The target is a Tsi6 domain-containing protein from Pseudomonadota, and the sequence shown may be just one domain of it. Its binding site is mostly helical and mixes nonpolar side chains with charged ones.

Target sequence: MNERIELLLRAQNQCGKLMVMYPENITLQSIDSQIQYLIDLENGVTNDRSKLSQIIIGVQTAREIEGLDENAADIFYKVASEAKLM

Starting design, a 92-residue minibinder: SKPPTEEEKKEIAALRPVLQEVLAFLHANPEKAKKIKHSELYVSDLEKVVKNDDPQFIRENLEFIIKLLQRQPKVISKEKADSYWEKFQAIQ

Co-folded model of the target and the binder:
């Protein structure tokens, strides 16, 4: 399993835990969908790269996650950084 | 994605220029912008936000960045950050 997939799965797990704690948080739902898209792209489930321009996990993390869970925020920032390389 | 209504287009037309002004300031002052933790990541994302056709999405992120700048005296003067806030509130 490559390091990118490892990071994305870690982020998905962290986002999932936060969604259990905050089930009505729409930003977490958005982050979760974006992480799943990145996983699908990396695994070749989709070849549609046009949604990369819609990845906004960085600003969402700064706006809503840092105050909620700093550890999850660090992981999501790594995803935002990695998405720029995809 | 759903196209914006006429009311949403009006709000977008008001909000988008203010966000563009904030981004222009940050792009013109990269050494100051770097003093904001993780700004490289989310400033890049804000460039995507300015193109979005959901006025609530633009509004929420514009509010975020203006409030952040109001707390960053080493990055931007309080007067200039407050001027962005005044423009934002005039739309509300």
């Amino acid at each position: 399993m490559n390091e990118r997939i490892e990071l994305l799965l870690r982020a998905q797990n962290q986002c999932g835990k936060l969604m259990v704690m905050y089930p009505e948080n729409i930003t977490l739902q958005s982050i979760d969908s974006q992480i799943q898209y990145l996983i699908d792209l990396e695994n070749g489930v989709t070849n549609d790269r046009s949604k990369l321009s819609q990845i906004i996990i960085g600003v969402q993390t700064a706006r809503e996650i840092e105050g909620l869970d700093e550890n999850a925020a660090d992981i999501f920032y790594k995803v935002a950084s990695e998405a720029k390389l995809m | 994605s759903k196209p914006p209504t006429e009311e949403e287009k009006k709000e977008i037309a008001a909000l988008r220029p203010v966000l563009q002004e904030v981004l222009a300031f940050l792009h013109a002052n990269p050494e100051k912008a770097k003093k904001i933790k993780h700004s490289e990541l989310y400033v890049s994302d804000l460039e995507k936000v300015v193109k979005n056709d959901d006025p609530q999405f633009i509004r929420e992120n514009l509010e975020f960045i203006i409030k952040l700048l109001q707390r960053q005296p080493k990055v931007i003067s309080k007067e200039k950050a407050d001027s962005y806030w005044e423009k934002f509130q005039a739309i509300q």

At the start, binder helix 3 lies against target Ile56, Val59 and Ala62 and extends to Tyr77 and Lys84, while helix 4 also reaches Arg63. Every statement about binding here rests on computed structures and outcomes, with no experimental measurements behind it. Each step makes one mutation in the current lead, the best design so far.

Q: What happens when binder lysine 48, in helix 3, is changed to glutamine?

A: Predicted affinity decreases. Lys48 rests against target Ser53, Ile55 and Ile56 and hydrogen bonds to the Ile55 backbone. The shorter glutamine reaches only Ser53, bonding to its backbone. New polar links from binder Ser44 and Asp45 to target Lys84 apparently fail to compensate.

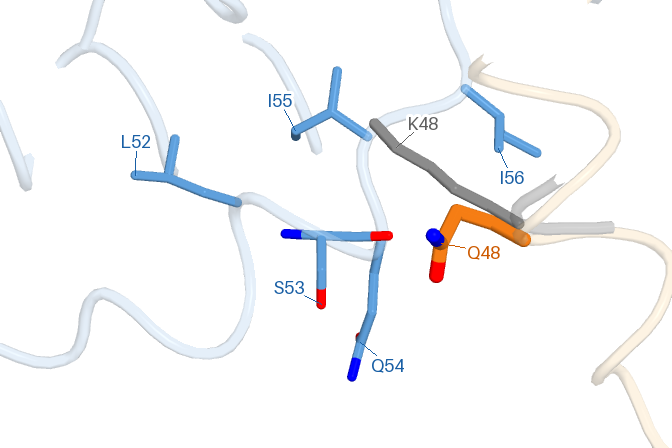
Lysine 48 to glutamine, with the old side chain gray, the new one orange and target Leu52 through Ile56 blue. Each close-up shows one of several predicted models, with close polar atoms joined by dashes; the discussion ignores those that don't recur across predictions.

Q: How does phenylalanine 64 to tyrosine, in binder helix 4, fare?

A: It lowers predicted affinity. Phe64 touches target Val59, Ala62 and Arg63, whereas tyrosine keeps only the last two. The added hydroxyl may shift the ring away from the nonpolar valine.

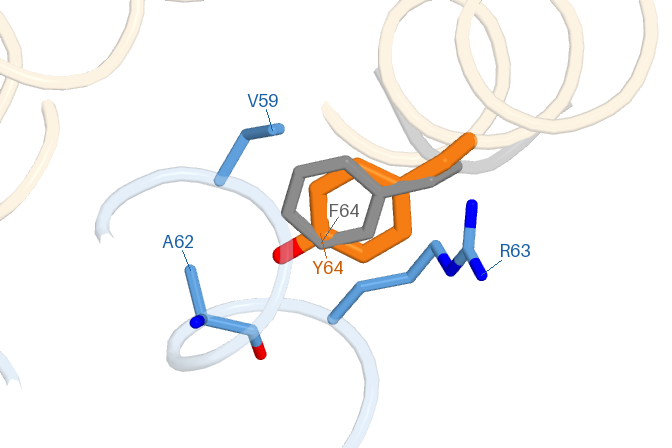
Phenylalanine 64 to tyrosine, beside target Val59, Ala62 and Arg63.

Q: What about aspartate 45 to phenylalanine, in binder helix 3?

A: Predicted affinity decreases sharply. Asp45 sits against target Ile56 and Val59 and hydrogen bonds to the backbone of Gly58 and Val59. With phenylalanine, the complex cannot be modelled reliably. A plausible reason is that a ring has no room so close to the target backbone.

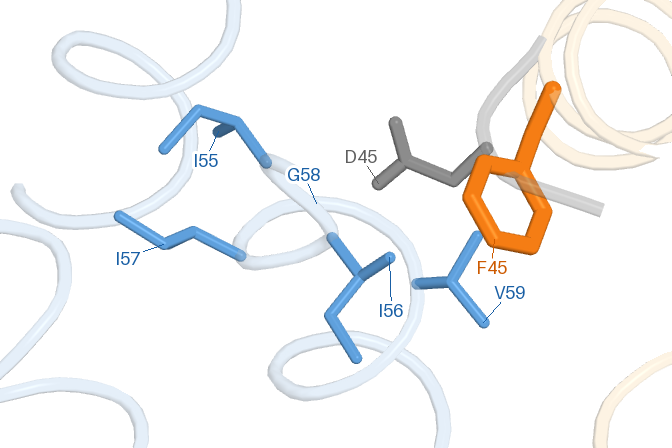
Aspartate 45 to phenylalanine, with target Ile55 through Val59.

Q: In a binder loop, what does asparagine 52 to methionine do?

A: Predicted affinity increases, and this variant becomes the current lead. Asn52 has no lasting contact with the target, but methionine reaches target Ile56. Its flexible, nonpolar side chain probably helps cover that hydrophobic residue.

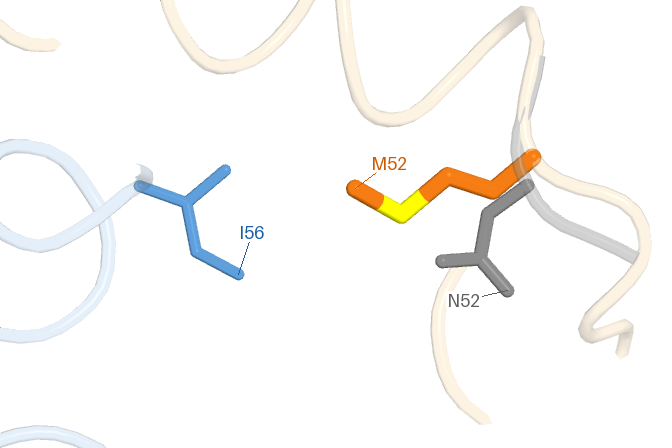
Asparagine 52 to methionine, near target Ile56.

Q: With Met52 in place, what follows from changing binder lysine 48 to alanine?

A: The result is a decrease in predicted affinity. In the current lead, Lys48 hydrogen bonds to the backbone of target Leu52 and Ile55 and lies along Ser53 and Ile56. Alanine loses the bonds and only grazes the latter pair, although binder Ser44 and Asp45 again engage target Lys84.

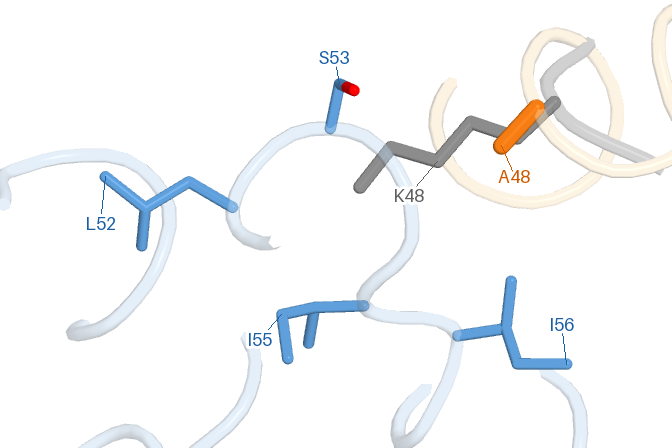
Lysine 48 to alanine, with target Leu52, Ser53, Ile55 and Ile56.

Q: And binder lysine 48 to isoleucine?

A: Predicted affinity decreases here too. Isoleucine contacts target Ser53, Gln54 and Ile56, and the same links to target Lys84 appear, but its side chain cannot donate hydrogen bonds. Nonpolar contact seems a poor substitute for an amino group that reaches backbone carbonyls.

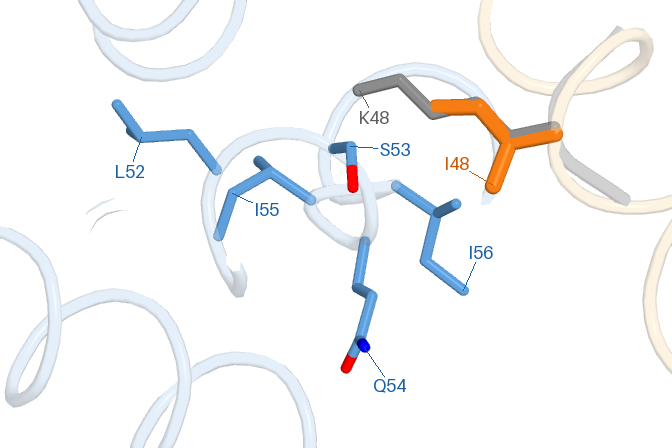
Lysine 48 to isoleucine, with target Leu52 through Ile56.

Q: What is the effect of binder aspartate 45 to tryptophan?

A: There is a large decrease in predicted affinity. No dependable bound arrangement emerges to replace the fit of Asp45 against target Ile56, Gly58 and Val59. As with phenylalanine, crowding is the likely cause.

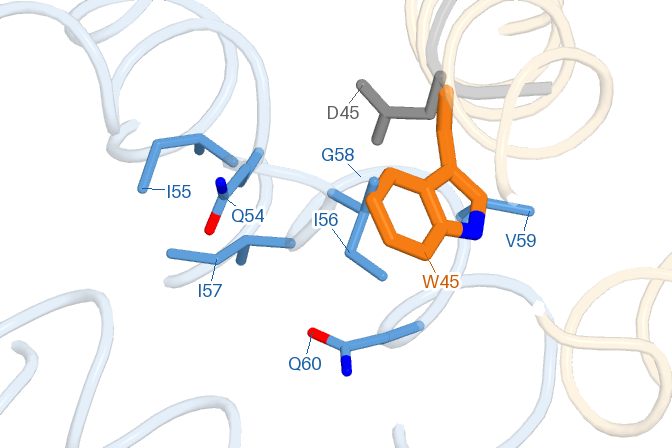
Aspartate 45 to tryptophan, laid onto the earlier design's pose, with target Gln54 through Gln60.

Q: How does the binder respond to leucine 41 to serine, in helix 3?

A: Predicted affinity is essentially unchanged, so the current lead keeps leucine. Leu41 leans on target Tyr77 and Ser81, while serine meets Gly58 instead. The leucine contacts may contribute little, or the new contact may offset their loss.

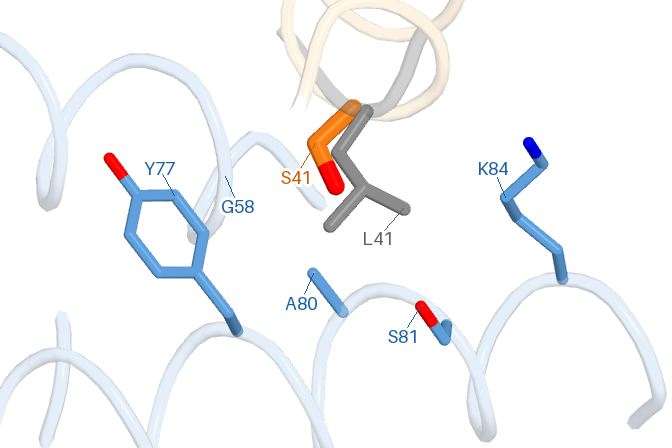
Leucine 41 to serine, with target Gly58, Tyr77, Ala80, Ser81 and Lys84.

Q: What comes of a charge reversal, binder lysine 48 to glutamate?

A: This step decreases predicted affinity. Glutamate touches only target Ser53, giving up Ile56 and the backbone bonds to Leu52 and Ile55, while the links to Lys84 return. All the replacements tried lose the Ile55 bond, suggesting that lysine's reach and donor group matter together.

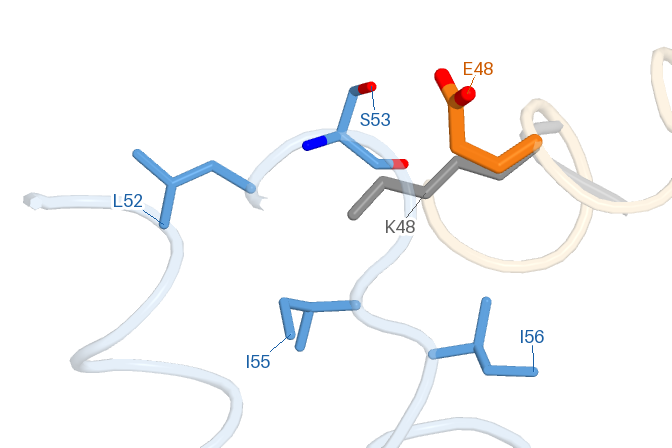
Lysine 48 to glutamate, with target Leu52, Ser53, Ile55 and Ile56.

Q: What does tyrosine 42 to isoleucine, in binder helix 3, bring?

A: Predicted affinity increases greatly, and Ile42 joins Met52 in the current lead. Tyrosine contacts target Val59 and Ala62, isoleucine only Ala62. Elsewhere, binder Lys37 gains a salt bridge to target Glu66, binder Val49 meets target Ile56, and binder Leu41 trades target Ser81 for Ala80. Binder Phe57 leaves target Ile56, and binder Asn61 stops pressing against target Arg63. The smaller side chain may let the whole interface settle differently, since its own contacts do not explain the gain.

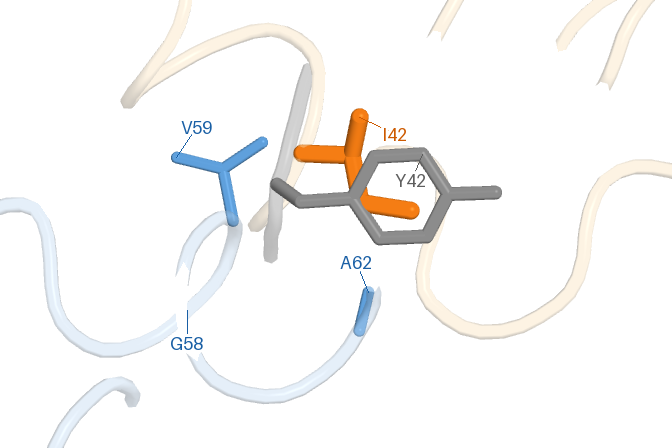
Tyrosine 42 to isoleucine, beside target Gly58, Val59 and Ala62.

Q: How does histidine 38 to leucine, in a binder loop, compare?

A: Predicted affinity decreases. Both side chains lie against target Tyr77, so the contacts offer no explanation. Histidine's flat, polar ring may simply suit the tyrosine better.

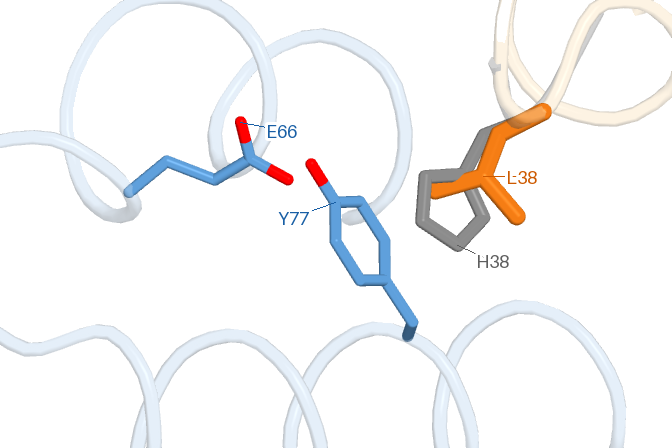
Histidine 38 to leucine, with target Glu66 and Tyr77.

Q: What if the mutation is glutamate 40 to aspartate, in binder helix 3?

A: Predicted affinity holds about level, and Glu40 stays. Glutamate forms a salt bridge with target Lys84, which the shorter aspartate hardly reaches. The bridge appears to add little, as is common where water competes for charged groups.

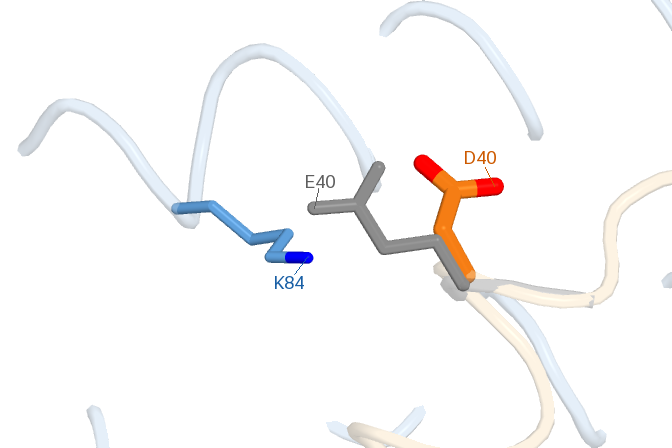
Glutamate 40 to aspartate, near target Lys84.

Q: Next door on the binder, what does leucine 41 to tyrosine do?

A: It decreases predicted affinity. Tyrosine keeps leucine's contacts with target Tyr77 and Ala80 and adds Gly58 and Ser81. Binder His38 also gains a hydrogen bond to target Glu66, and binder Met52 reaches target Gln54. These additions do not account for the decline, though fitting in a bulky polar ring may carry a cost.

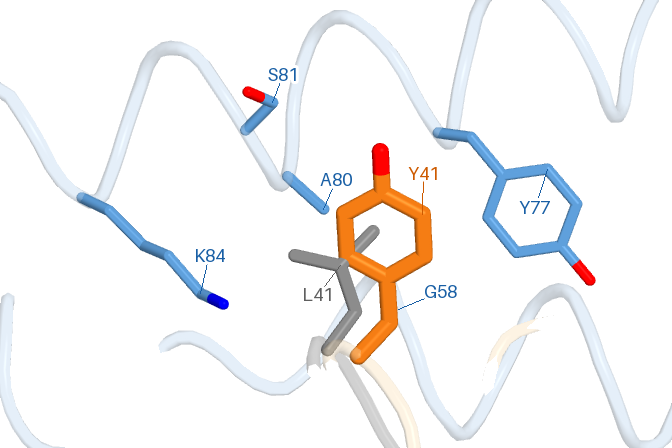
Leucine 41 to tyrosine, with target Gly58, Tyr77, Ala80, Ser81 and Lys84.

Q: What happens with phenylalanine 57 to valine, in binder helix 4?

A: Predicted affinity increases, so Val57 is carried forward with Ile42 and Met52. Phe57 has no stable target contact by this point, and valine only brushes target Ile56. Binder Met52, however, now touches target Gln54. The benefit may be indirect, with removal of the ring letting its neighbors adjust.

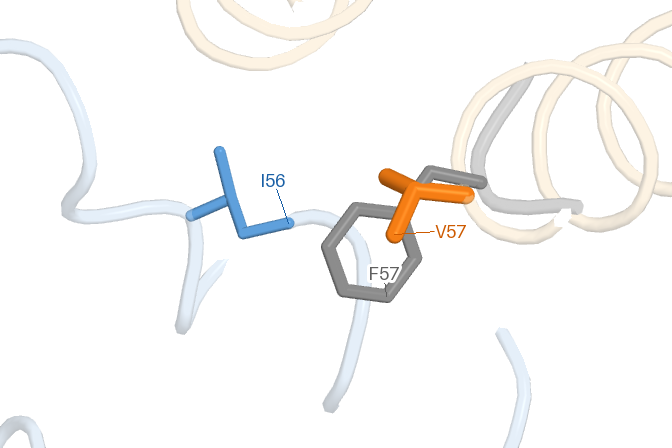
Phenylalanine 57 to valine, near target Ile56.

Q: How does binder phenylalanine 64 to tryptophan turn out?

A: Predicted affinity barely moves, and Phe64 remains. Both rings cover target Val59, Ala62 and Arg63. Unlike tyrosine, tryptophan preserves the Val59 contact, which may be why it is tolerated.

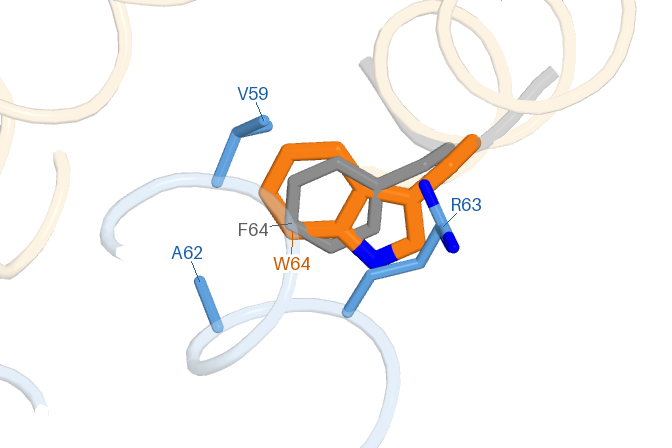
Phenylalanine 64 to tryptophan, beside target Val59, Ala62 and Arg63.

Q: What results from binder aspartate 45 to alanine?

A: Predicted affinity stays about the same, and the current lead retains Asp45. Alanine loses the hydrogen bonds to the backbone of target Gly58 and Val59 but still nestles against Ile56 and Val59, while binder Asn61 gains a contact with that valine. Set beside the aromatic variants, this suggests that small size matters more here than hydrogen bonding.

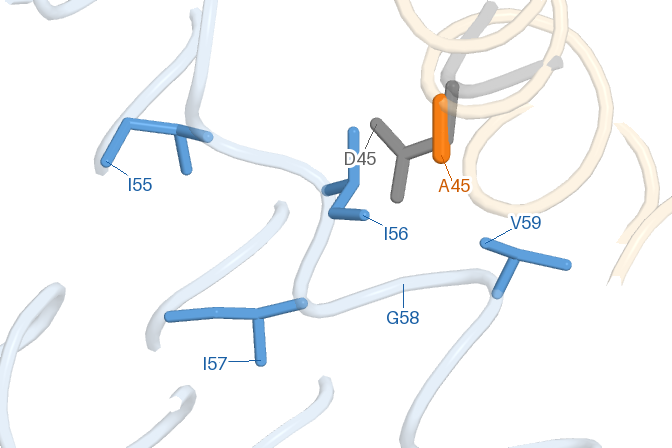
Aspartate 45 to alanine, with target Ile55 through Val59.

Q: In binder helix 4, what is the effect of glutamate 60 to isoleucine?

A: There is no clear change in predicted affinity, so Glu60 is kept. Isoleucine gives up the salt bridge with target Arg63 but still rests against that side chain. The charge pairing seems dispensable.

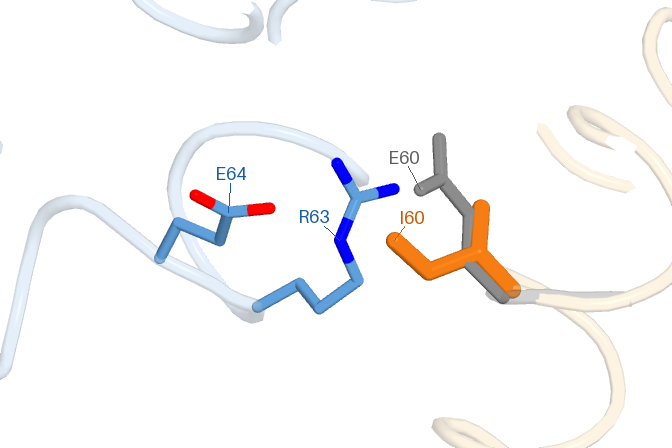
Glutamate 60 to isoleucine, with target Arg63 and Glu64.

Q: What about binder phenylalanine 64 to glutamate?

A: Predicted affinity decreases. Glutamate keeps contact with target Arg63 but loses Val59 and Ala62, and binder Met52 slips off target Ile56. A carboxylate is probably a poor cover for this nonpolar patch, even with an arginine nearby.

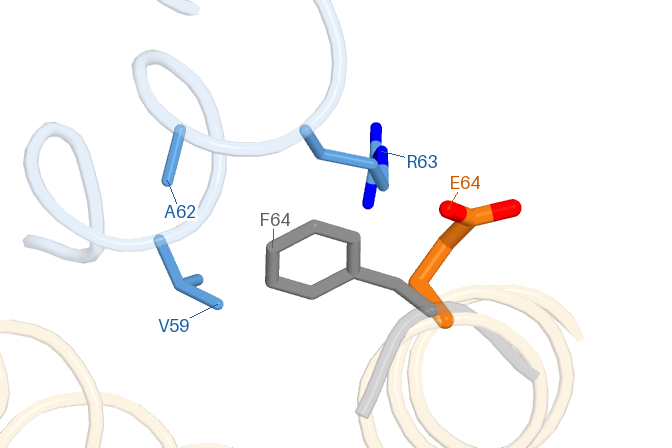
Phenylalanine 64 to glutamate, beside target Val59, Ala62 and Arg63.

The best design overall combines asparagine 52 to methionine, tyrosine 42 to isoleucine and phenylalanine 57 to valine. Its predicted affinity is far higher than that of the start, and its interface is modelled with confidence.

Final sequence: SKPPTEEEKKEIAALRPVLQEVLAFLHANPEKAKKIKHSELIVSDLEKVVKMDDPQVIRENLEFIIKLLQRQPKVISKEKADSYWEKFQAIQ

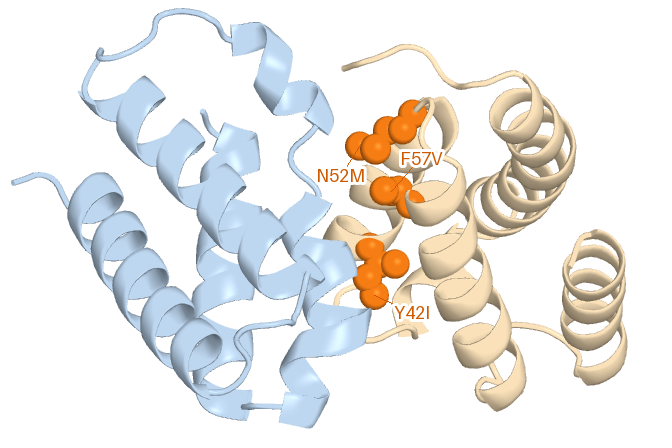
The final complex, with the target pale blue, the binder pale orange and side chains that differ from the start as orange spheres.

The predictions favor a binder that covers target Ile56, Val59 and Ala62 with nonpolar side chains of suitable size. On the binder, that means methionine at 52, isoleucine rather than tyrosine at 42, and phenylalanine or tryptophan at 64, with valine preferred to phenylalanine at 57. They also favor Lys48 for reaching the target backbone, histidine over leucine at 38 against target Tyr77, and a small residue, aspartate or alanine, at 45. The salt bridges from binder Glu40 and Glu60 each appear optional, and position 41 accepts leucine or serine.

The predictions argue against aromatic bulk at binder position 45 above all, and also against tyrosine at 41, tyrosine or glutamate at 64, and replacements for Lys48 that give up its hydrogen bond to the backbone of target Ile55.